# Editing a helical minibinder against a bacterial acetyltransferase

The starting design was an 80-residue minibinder that laid two helices across an acetyltransferase from Gammaproteobacteria. All structures and binding effects described here were computed, so read them as predictions rather than measurements.

Target sequence, possibly one domain of the protein: MNFTHKKVTTSDKDFASLVQELNSSLRQITDDSGESSFSPDEFNSQLDGCMVVCLDNQPVACGVFRYFSDGVCELKRMYSKQPKAGAFILNLLEEFAISLGYHEAILSTRRVNLKAVRFYQRNGYKECAPYGKYIGVSRSICLSKPLSPSQST

Starting binder sequence: MQQQQDQEEERRILRAIEILNRIHARRFQASWNRMEVLERRGDRRRLRIVEREYERDAERWDRLFDYLFERLDRVRRRLQ

Structure prediction before any mutation:
């Protein structure tokens, strides 16, 4: 498969369309409209990153990272409807975050969302201490991954 | 009088949530570790079985916590 990708902002039409699909999928799985919305006017192009992946000019995956704390970014709005596109965009977002100086990525997802749980497990994420609004929310799992340029040779 | 009973009910619900959070976290970690091991071994048949068990268990825990948080919300509204 020949994926293409683009760096966008959260006001991008393709991103918005994929987020609507994500919200519908999460509601079906968890009886919930999804995680907190990521407002377009809160996107900071110096600290945050947003990407869309396309196959044959059709958007098939998206994701965002935002500044959480010094050296730490939080993944939000991760979605893919095409085999292998999720891992593709996750790797790109992680490399993008590294280029901005981040050394750790964190995220939260519902434990009932087996597809998401297994996806992050396969991609090197491990459970971390709950953070922010997830403190005391056991139905969500918080995950983290150290980010480093491991191919520095 | 009624306020005191409601405060006691709130404390019982919060303690139940705390205890159940710890039990749930241990069960999740066990399932997480087992799925990782089975995947490393290439045992896809057992992995699928464990994944289905995990998914059903997670749904039951979700319903339990929804019930407890709904009760907590009702008690807290009475205490306002």
């Amino acid at each position: 498969m020949n994926f293409t990708h683009k760096k966008v902002t959260t006001s991008d039409k393709d991103f918005a369309s994929l987020v609507q699909e994500l919200n519908s999928s999460l509601r079906q799985i968890t009886d919930d409209s999804g995680e907190s919305s990521f407002s377009p006017d809160e996107f900071n192009s110096q600290l945050d990153g947003c990407m869309v992946v396309c196959l044959d000019n059709q958007p098939v995956a998206c994701g965002v990272f935002r500044y959480f704390s010094d050296g730490v970014c939080e993944l939000k709005r991760m979605y893919s409807k095409q085999p292998k596109a999720g891992a593709f965009i996750l790797n790109l977002l992680e490399e993008f975050a590294i280029s901005l100086g981040y050394h750790e990525a964190i995220l939260s997802t519902r434990r009932v969302n087996l597809k998401a749980v297994r996806f992050y497990q396969r991609n090197g994420y491990k459970e971390c201490a709950p953070y922010g609004k997830y403190i005391g929310v056991s139905r969500s799992i918080c995950l983290s991954k150290p980010l480093s340029p491991s191919q520095s040779t | 009088m009624q306020q005191q009973q409601d405060q006691e009910e709130e404390r019982r619900i919060l303690r139940a949530i705390e205890i159940l959070n710890r039990i749930h976290a241990r069960r999740f970690q066990a399932s997480w570790n087992r799925m990782e091991v089975l995947e490393r071994r290439g045992d896809r048949r057992r992995l699928r079985i464990v994944e289905r068990e995990y998914e059903r268990d997670a749904e039951r825990w979700d319903r339990l916590f929804d019930y407890l948080f709904e009760r907590l919300d009702r008690v807290r509204r009475r205490l306002q």

Every target residue discussed is numbered above 100, and all lower numbers belong to the binder. The site combined a target helix, bearing hydrophobic Leu114 and Val117 beside Arg118, Gln121 and Arg122, with loops carrying further arginines.

On binder helix 1, Phe28 and Trp32 covered target Val117 and Ile141, Met35 lay against Arg118, and Glu39 formed salt bridges with Arg118 and Arg122. On helix 2, Glu51, Tyr54 and Glu55 gathered around target Leu114. Farther along, Asp62 and Asp66 paired with Arg110 and Arg139, respectively, and Phe65 rested on Ser138.

## Round 1: Glu36Gln and Glu51Trp

Together, Glu36Gln and Glu51Trp sharply decreased predicted affinity, so the starting design stayed. Glu36 had only grazed the target, whereas Glu51 had lain against Leu114 and formed a salt bridge with Arg118. The variant could not be placed reliably, leaving its contacts unknown. Removing two negative charges beside an arginine-rich surface may have been costly, as may the bulk of tryptophan.

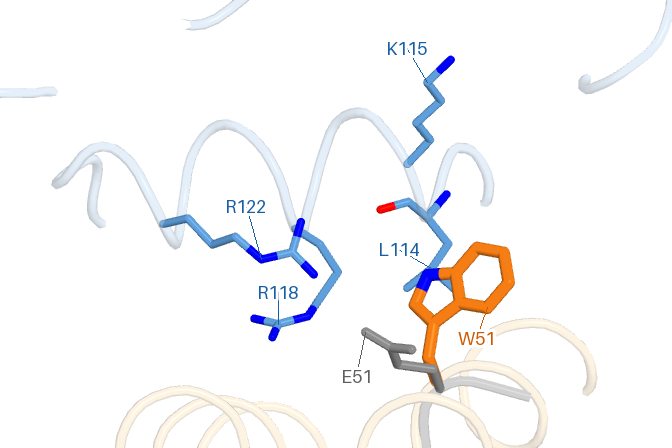
Glu51Trp overlaid on the earlier pose near target Leu114, Lys115, Arg118 and Arg122, with the old side chain gray, the new one orange and target residues blue. Throughout, dashed lines are the polar contacts of just the one model drawn; the text counts only contacts that most of the models share.

## Round 2: His24Arg and Glu55Tyr

His24Arg with Glu55Tyr was predicted to boost binding, and this became the best design so far. Where histidine had hardly reached the target, Arg24 lay against Arg111. Arginines can stack their flat ends despite sharing a charge. Tyr55 kept the contact with Leu114 and added Val112, a hydrophobic pair suited to an aromatic ring.

The binder also shifted, bringing Glu36 into salt bridges with Arg118 and Arg122 while Phe28 left Val117 and Ile141. Either edit, or both, could have produced the gain.

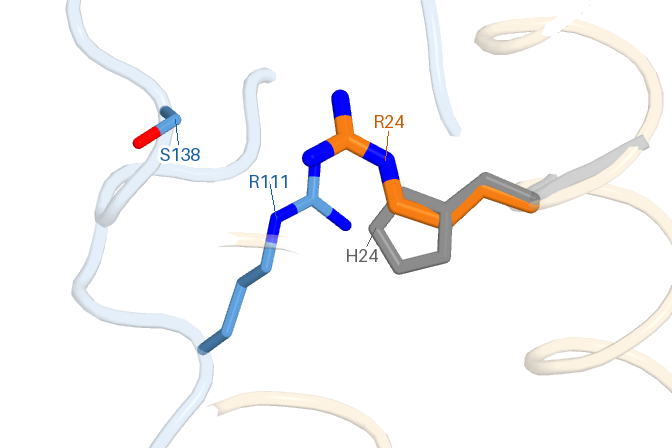
His24Arg beside target Arg111 and Ser138, with the old binder overlaid on the new pose.

## Round 3: Trp32Leu

Predicted affinity increased with Trp32Leu, which was carried forward. On helix 1, leucine retained tryptophan's contacts with target Val117 and Gln121 but gave up Ile141. The contacts alone did not explain the gain, though a medium-sized hydrophobic side chain may have fitted more comfortably against the target helix.

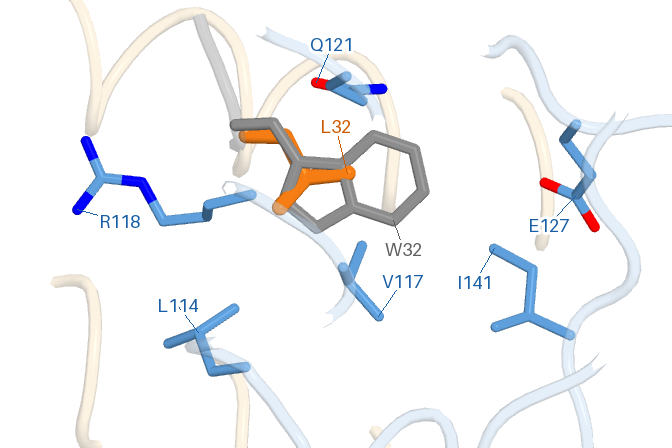
Trp32Leu among target Leu114, Val117, Arg118, Gln121, Glu127 and Ile141.

## Round 4: Glu39Tyr

The Glu39Tyr variant was expected to be a much weaker binder and was dropped. Glutamate had bridged target Arg118 and Arg122, but tyrosine merely brushed them. Elsewhere, Tyr54 lost contact with Arg111. A neutral ring was probably a poor substitute for a carboxylate facing two positive charges.

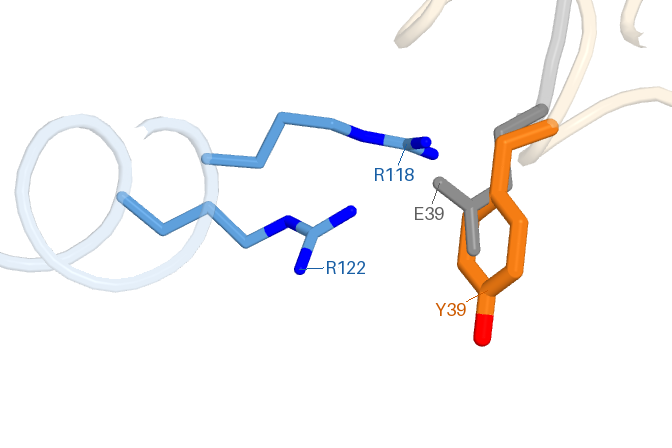
Glu39Tyr with target Arg118 and Arg122.

## Round 5: Arg24Leu

Arg24Leu was predicted to diminish binding greatly, so arginine stayed. Leucine lost the contact with target Arg111 and found no lasting replacement. The binder moved, gaining loop contacts but losing the Gln29 and Leu32 contacts with Gln121 and the Glu36 salt bridge to Arg118. This suggested that arginine's long, polar side chain helped set the whole pose.

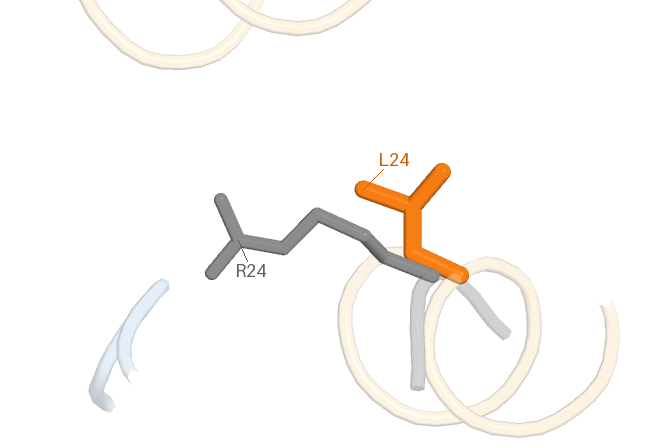
Arg24Leu with the old binder overlaid on the new pose and no target residue near enough to draw.

## Round 6: Arg24Tyr and Gln29Asp

Combining Arg24Tyr with Gln29Asp caused a large decrease in predicted affinity, and neither was kept. Like leucine, tyrosine failed to hold the contact with target Arg111. The shorter Asp29 only skimmed Gln121, to which glutamine had made a hydrogen bond. Either loss on helix 1 could have mattered.

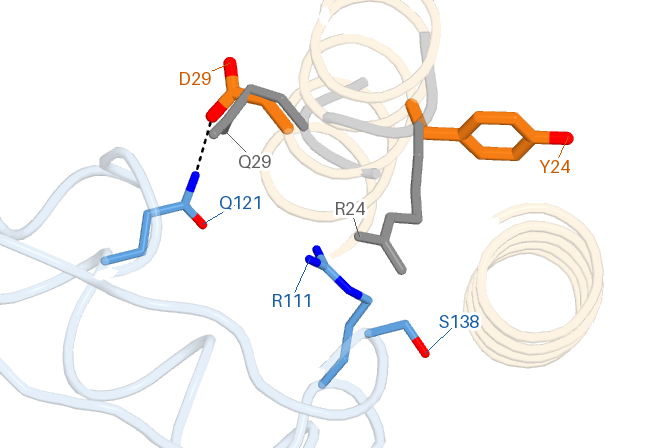
Arg24Tyr and Gln29Asp with target Arg111, Gln121 and Ser138.

## Round 7: Leu32Val and Tyr55Arg

Leu32Val plus Tyr55Arg was expected to give a weaker binder and was set aside. Valine scarcely reached target Val117 and Gln121, where leucine had sat closely, and Arg55 kept Leu114 but lost Val112. Both edits thus reduced hydrophobic contact, which a regained salt bridge between Glu51 and Arg118 apparently could not offset.

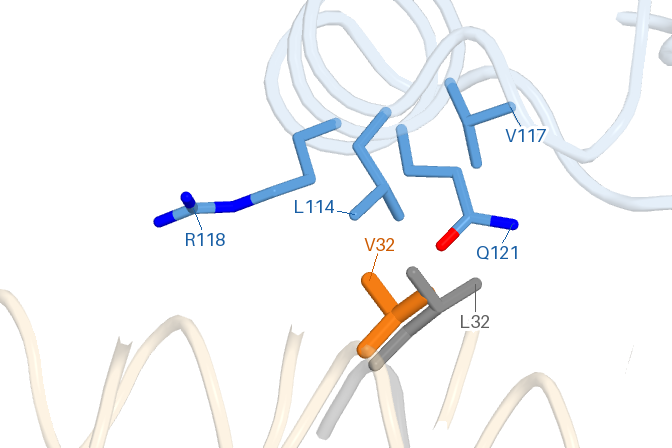
Leu32Val with target Leu114, Val117, Arg118 and Gln121.

## Round 8: Ala25Asn

With Ala25Asn, predicted affinity decreased steeply, and alanine was retained. Alanine had only grazed target Glu127, while asparagine pressed against it and formed a hydrogen bond. Farther along helix 1, however, Leu32 lost contact with Gln121. The new bond may not have repaid the cost of stripping water from polar groups and disturbing the nearby fit.

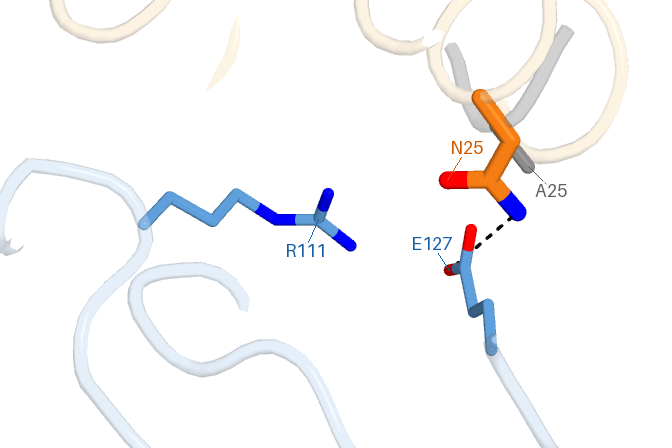
Ala25Asn with target Arg111 and Glu127.

## Round 9: Glu51Leu

Glu51Leu was predicted to diminish binding severely and was discarded. Glu51, on helix 2, had rested against target Leu114, seemingly a good partner for leucine, yet the variant had no dependable placement. Its charge may have mattered near Arg118 even without a steady salt bridge. That reading also fitted round 1, in which the same glutamate was removed.

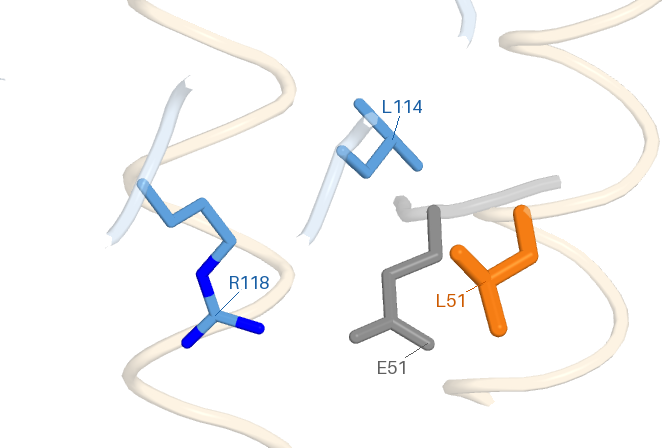
Glu51Leu with target Leu114 and Arg118.

## Round 10: Gln29Asn and Leu32Ala

The pair Gln29Asn and Leu32Ala greatly decreased predicted affinity and was not adopted. Asn29 lacked glutamine's hydrogen bond to target Gln121, and Ala32 touched Gln121 but no longer Val117. Phe28 moved from Arg111 toward Val117 and Glu127. As in round 7, a residue smaller than leucine may have underfilled position 32, although neither round isolated that effect.

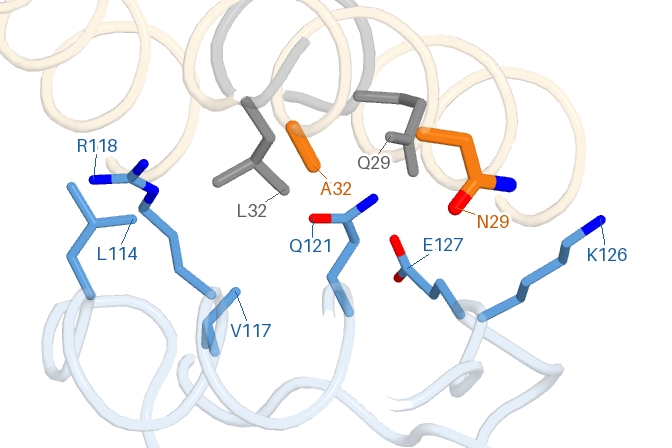
Leu32Ala and Gln29Asn with target Leu114, Val117, Arg118, Gln121, Lys126 and Glu127.

## Round 11: Met35Tyr

Met35Tyr was expected to make a far weaker binder, so methionine remained. Both side chains lay against target Leu114 and Arg118, but with tyrosine, neighboring Glu36 lost its salt bridges to Arg118 and Arg122, and Leu32 left Gln121. The rigid ring probably could not settle into the space that flexible methionine had occupied without displacing its neighbors.

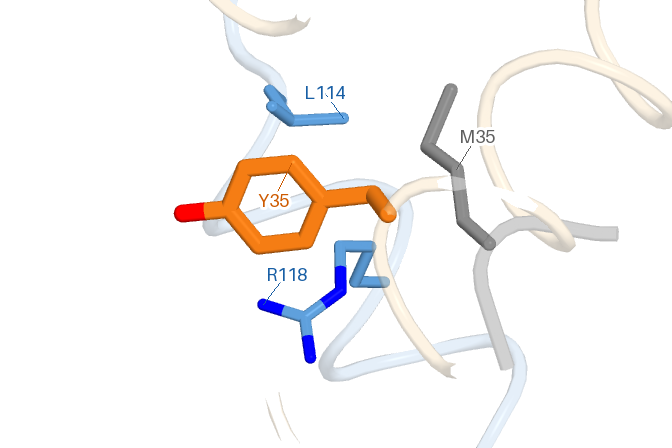
Met35Tyr with target Leu114 and Arg118.

## Round 12: Asn21Glu

Asn21Glu increased predicted affinity and joined the best design so far. Asn21, on helix 1, had by then no stable target contact, and glutamate only brushed Pro130, so direct contacts did not explain the result. Extra negative charge may have suited the generally positive site, or glutamate may have supported the helix better than asparagine.

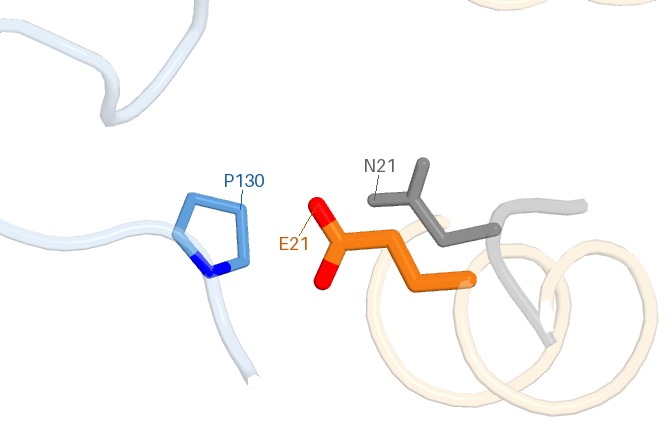
Asn21Glu with target Pro130.

## Round 13: Arg24Leu and Phe28His

Arg24Leu together with Phe28His was predicted to diminish binding sharply, and both were dropped. Arg24 and Phe28 had each leaned on target Arg111, and without them the binder's position was uncertain. Because Arg24Leu alone had already been very costly, this round said little about histidine at position 28.

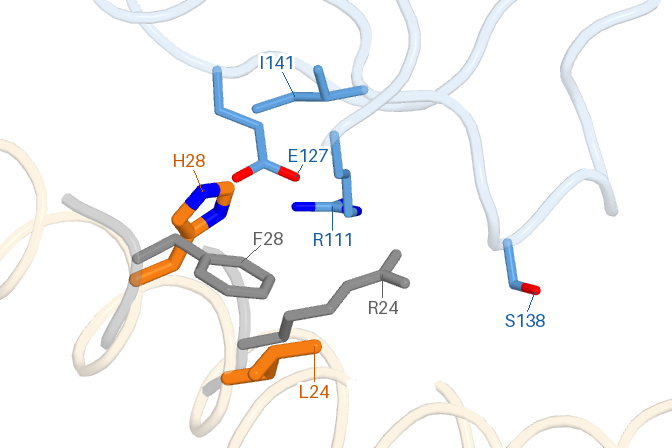
Arg24Leu and Phe28His overlaid on the earlier pose, with target Arg111, Glu127, Ser138 and Ile141.

## Round 14: Ala58Val and Leu64Ile

The variant carrying Ala58Val and Leu64Ile was expected to be a stronger binder and became the best design so far. Ala58 had lacked a steady partner in the preceding design, whereas valine reached target Arg111. Along the same helix, Asp62 gained a salt bridge with Arg139. Position 64 made no lasting target contact before or after. Valine filling a small gap was a plausible explanation, but an indirect contribution from isoleucine could not be excluded.

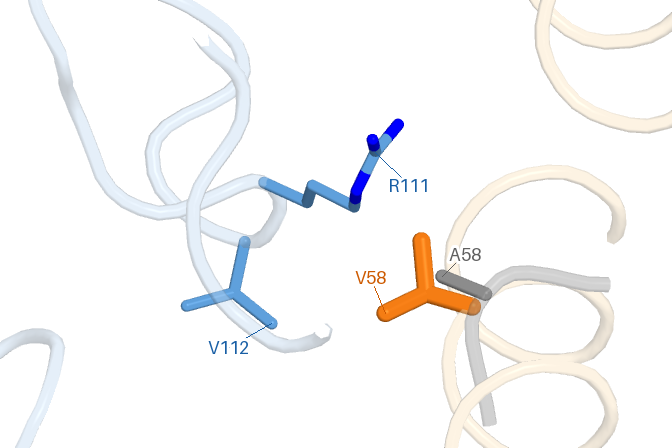
Ala58Val with target Arg111 and Val112.

## Round 15: Phe65Lys

Predicted affinity decreased greatly with Phe65Lys, which was rejected. Lysine still touched target Ser138, as phenylalanine had, but the surrounding contacts rearranged. Arg24 lost a hydrogen bond to the Ser138 backbone, and Leu32 and Asn33 let go of Gln121. New polar contacts, including a salt bridge from Arg24 to Glu127, did not compensate. Lysine may have offered too little surface, or an unwelcome charge near Arg139.

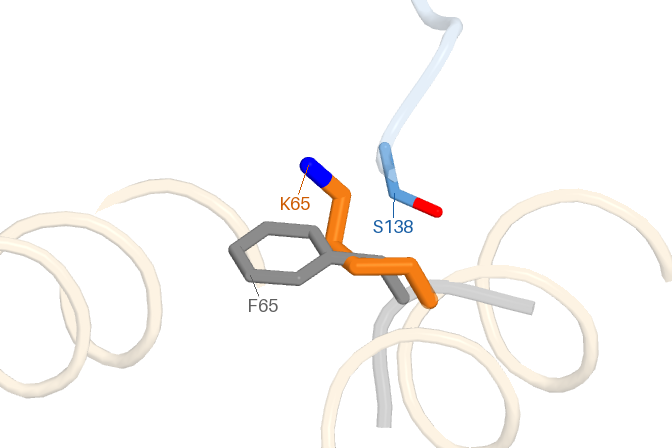
Phe65Lys with target Ser138.

## Round 16: Gln29Tyr and Tyr54Phe

Gln29Tyr and Tyr54Phe were jointly predicted to diminish binding and were not retained. Gln29 had by then only skimmed target Gln121, while Tyr29 formed a hydrogen bond to Glu127. Phe54 stayed against Leu114 but lacked the hydroxyl for tyrosine's hydrogen bond to the Arg111 backbone. Phe28 and Val58 gained hydrophobic contacts as Leu32 and Asn33 lost Gln121. The missing hydroxyl or the rearrangement could have been responsible.

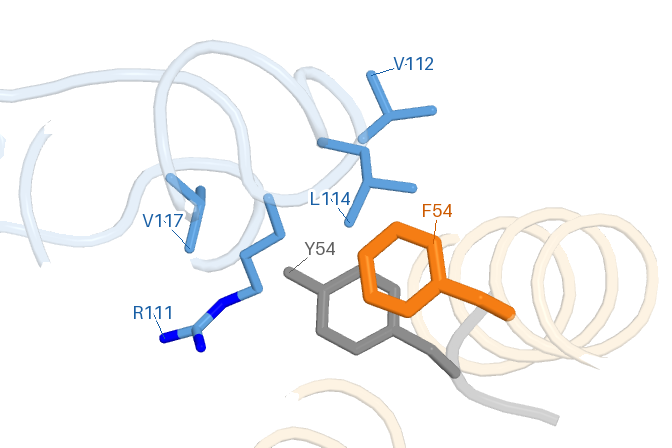
Tyr54Phe with target Arg111, Val112, Leu114 and Val117.

## Round 17: Gln29Asn and Leu47Val

Gln29Asn with Leu47Val left predicted affinity essentially unchanged, and the best design so far stood. Position 29 lost its faint contact with target Gln121, position 47 still just grazed Arg118, and Glu51 gained a salt bridge to that arginine. Both edited positions seemed peripheral. This pointed toward Leu32Ala as the larger problem in round 10, although the surrounding design had since changed.

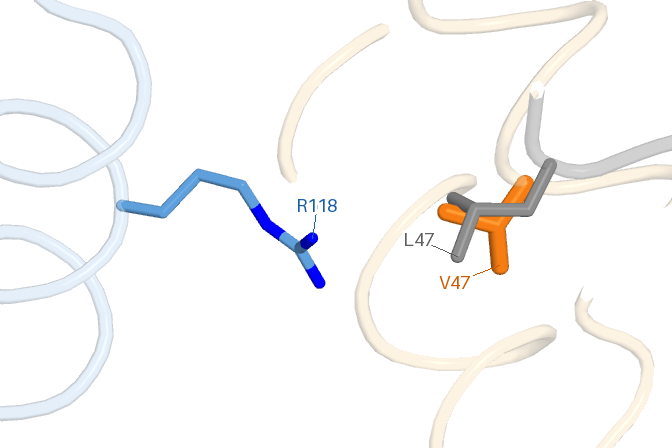
Leu47Val with target Arg118.

## Round 18: Tyr55Ile and Val58Tyr

A much weaker binder was expected from Tyr55Ile plus Val58Tyr, so neither was carried forward. Ile55 held target Val112 but lost Leu114. Tyr58 extended beyond valine's partner, Arg111, to Val112 and Arg139, while Asp62 lost its close fit against Arg139 and Asn33 its hydrogen bond to Gln121. Reduced cover over Leu114 or crowding at the loops may have outweighed the added contacts.

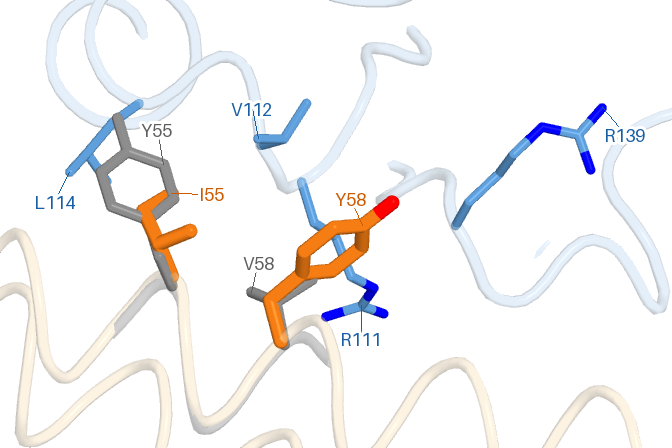
Val58Tyr and Tyr55Ile with target Arg111, Val112, Leu114 and Arg139.

## Round 19: Arg24Val and Tyr55Gln

Arg24Val and Tyr55Gln brought a large decrease in predicted affinity and were discarded. Arg24 had engaged target Arg111 and the Ser138 backbone, and Tyr55 had covered Val112 and Leu114. No trustworthy pose emerged for the variant. Short valine and polar glutamine probably removed a support from each helix at once.

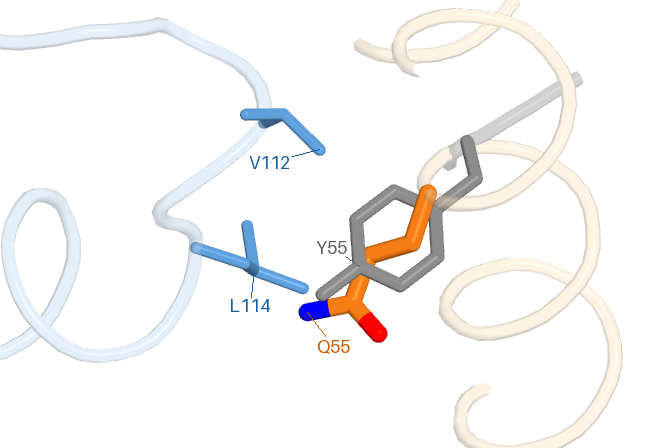
Tyr55Gln with target Val112 and Leu114.

## The final design

The best design overall came from round 14 and carried Asn21Glu, His24Arg, Trp32Leu, Glu55Tyr, Ala58Val and Leu64Ile. It was expected to be a far stronger binder than the starting design, and its interface was modeled with confidence.

Final binder sequence: MQQQQDQEEERRILRAIEILERIRARRFQASLNRMEVLERRGDRRRLRIVEREYYRDVERWDRIFDYLFERLDRVRRRLQ

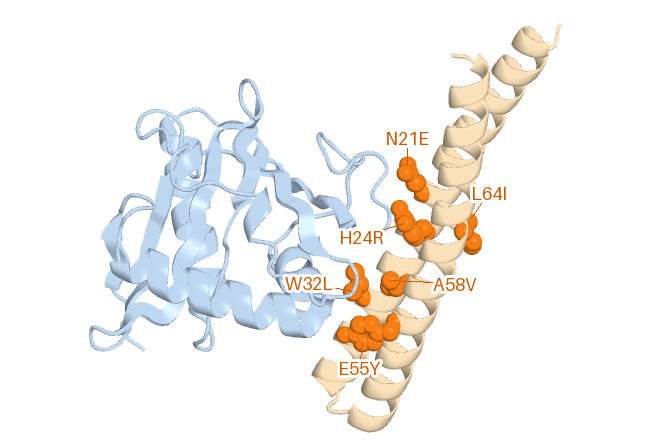
The whole final complex, with the target pale blue, the binder pale orange and side chains that differ from the start shown as orange spheres.

## What this target wants from a binder

The predictions favored acidic side chains facing the target's arginines: Glu36 and Glu39 at Arg118 and Arg122, Glu51 nearby, and Asp62 and Asp66 at Arg139. Glutamate also helped at peripheral position 21. The exception was target Arg111, against which the binder placed Arg24 alongside Phe28 and Val58. Every variant that replaced Arg24 had much lower predicted affinity.

Around target Val112, Leu114 and Val117, the favored surface was hydrophobic and closely sized, with leucine at 32, flexible methionine at 35, and tyrosines at 54 and 55. Tyr54 also formed a hydrogen bond to the Arg111 backbone, as Asn33 did to Gln121. At the far end, aromatic Phe65 and Phe69 covered target Ser138 and Gly136.

The predictions argued against trading Glu39 or Glu51 for hydrophobic residues, and against asparagine at 25, tyrosine at 35 or lysine at 65. Evidence against shrinking Leu32, replacing either tyrosine or putting a large ring at 58 was less direct, since it came from paired edits. Several variants gained hydrogen bonds or salt bridges and still lost predicted affinity, so a new contact is best judged together with whatever it displaces.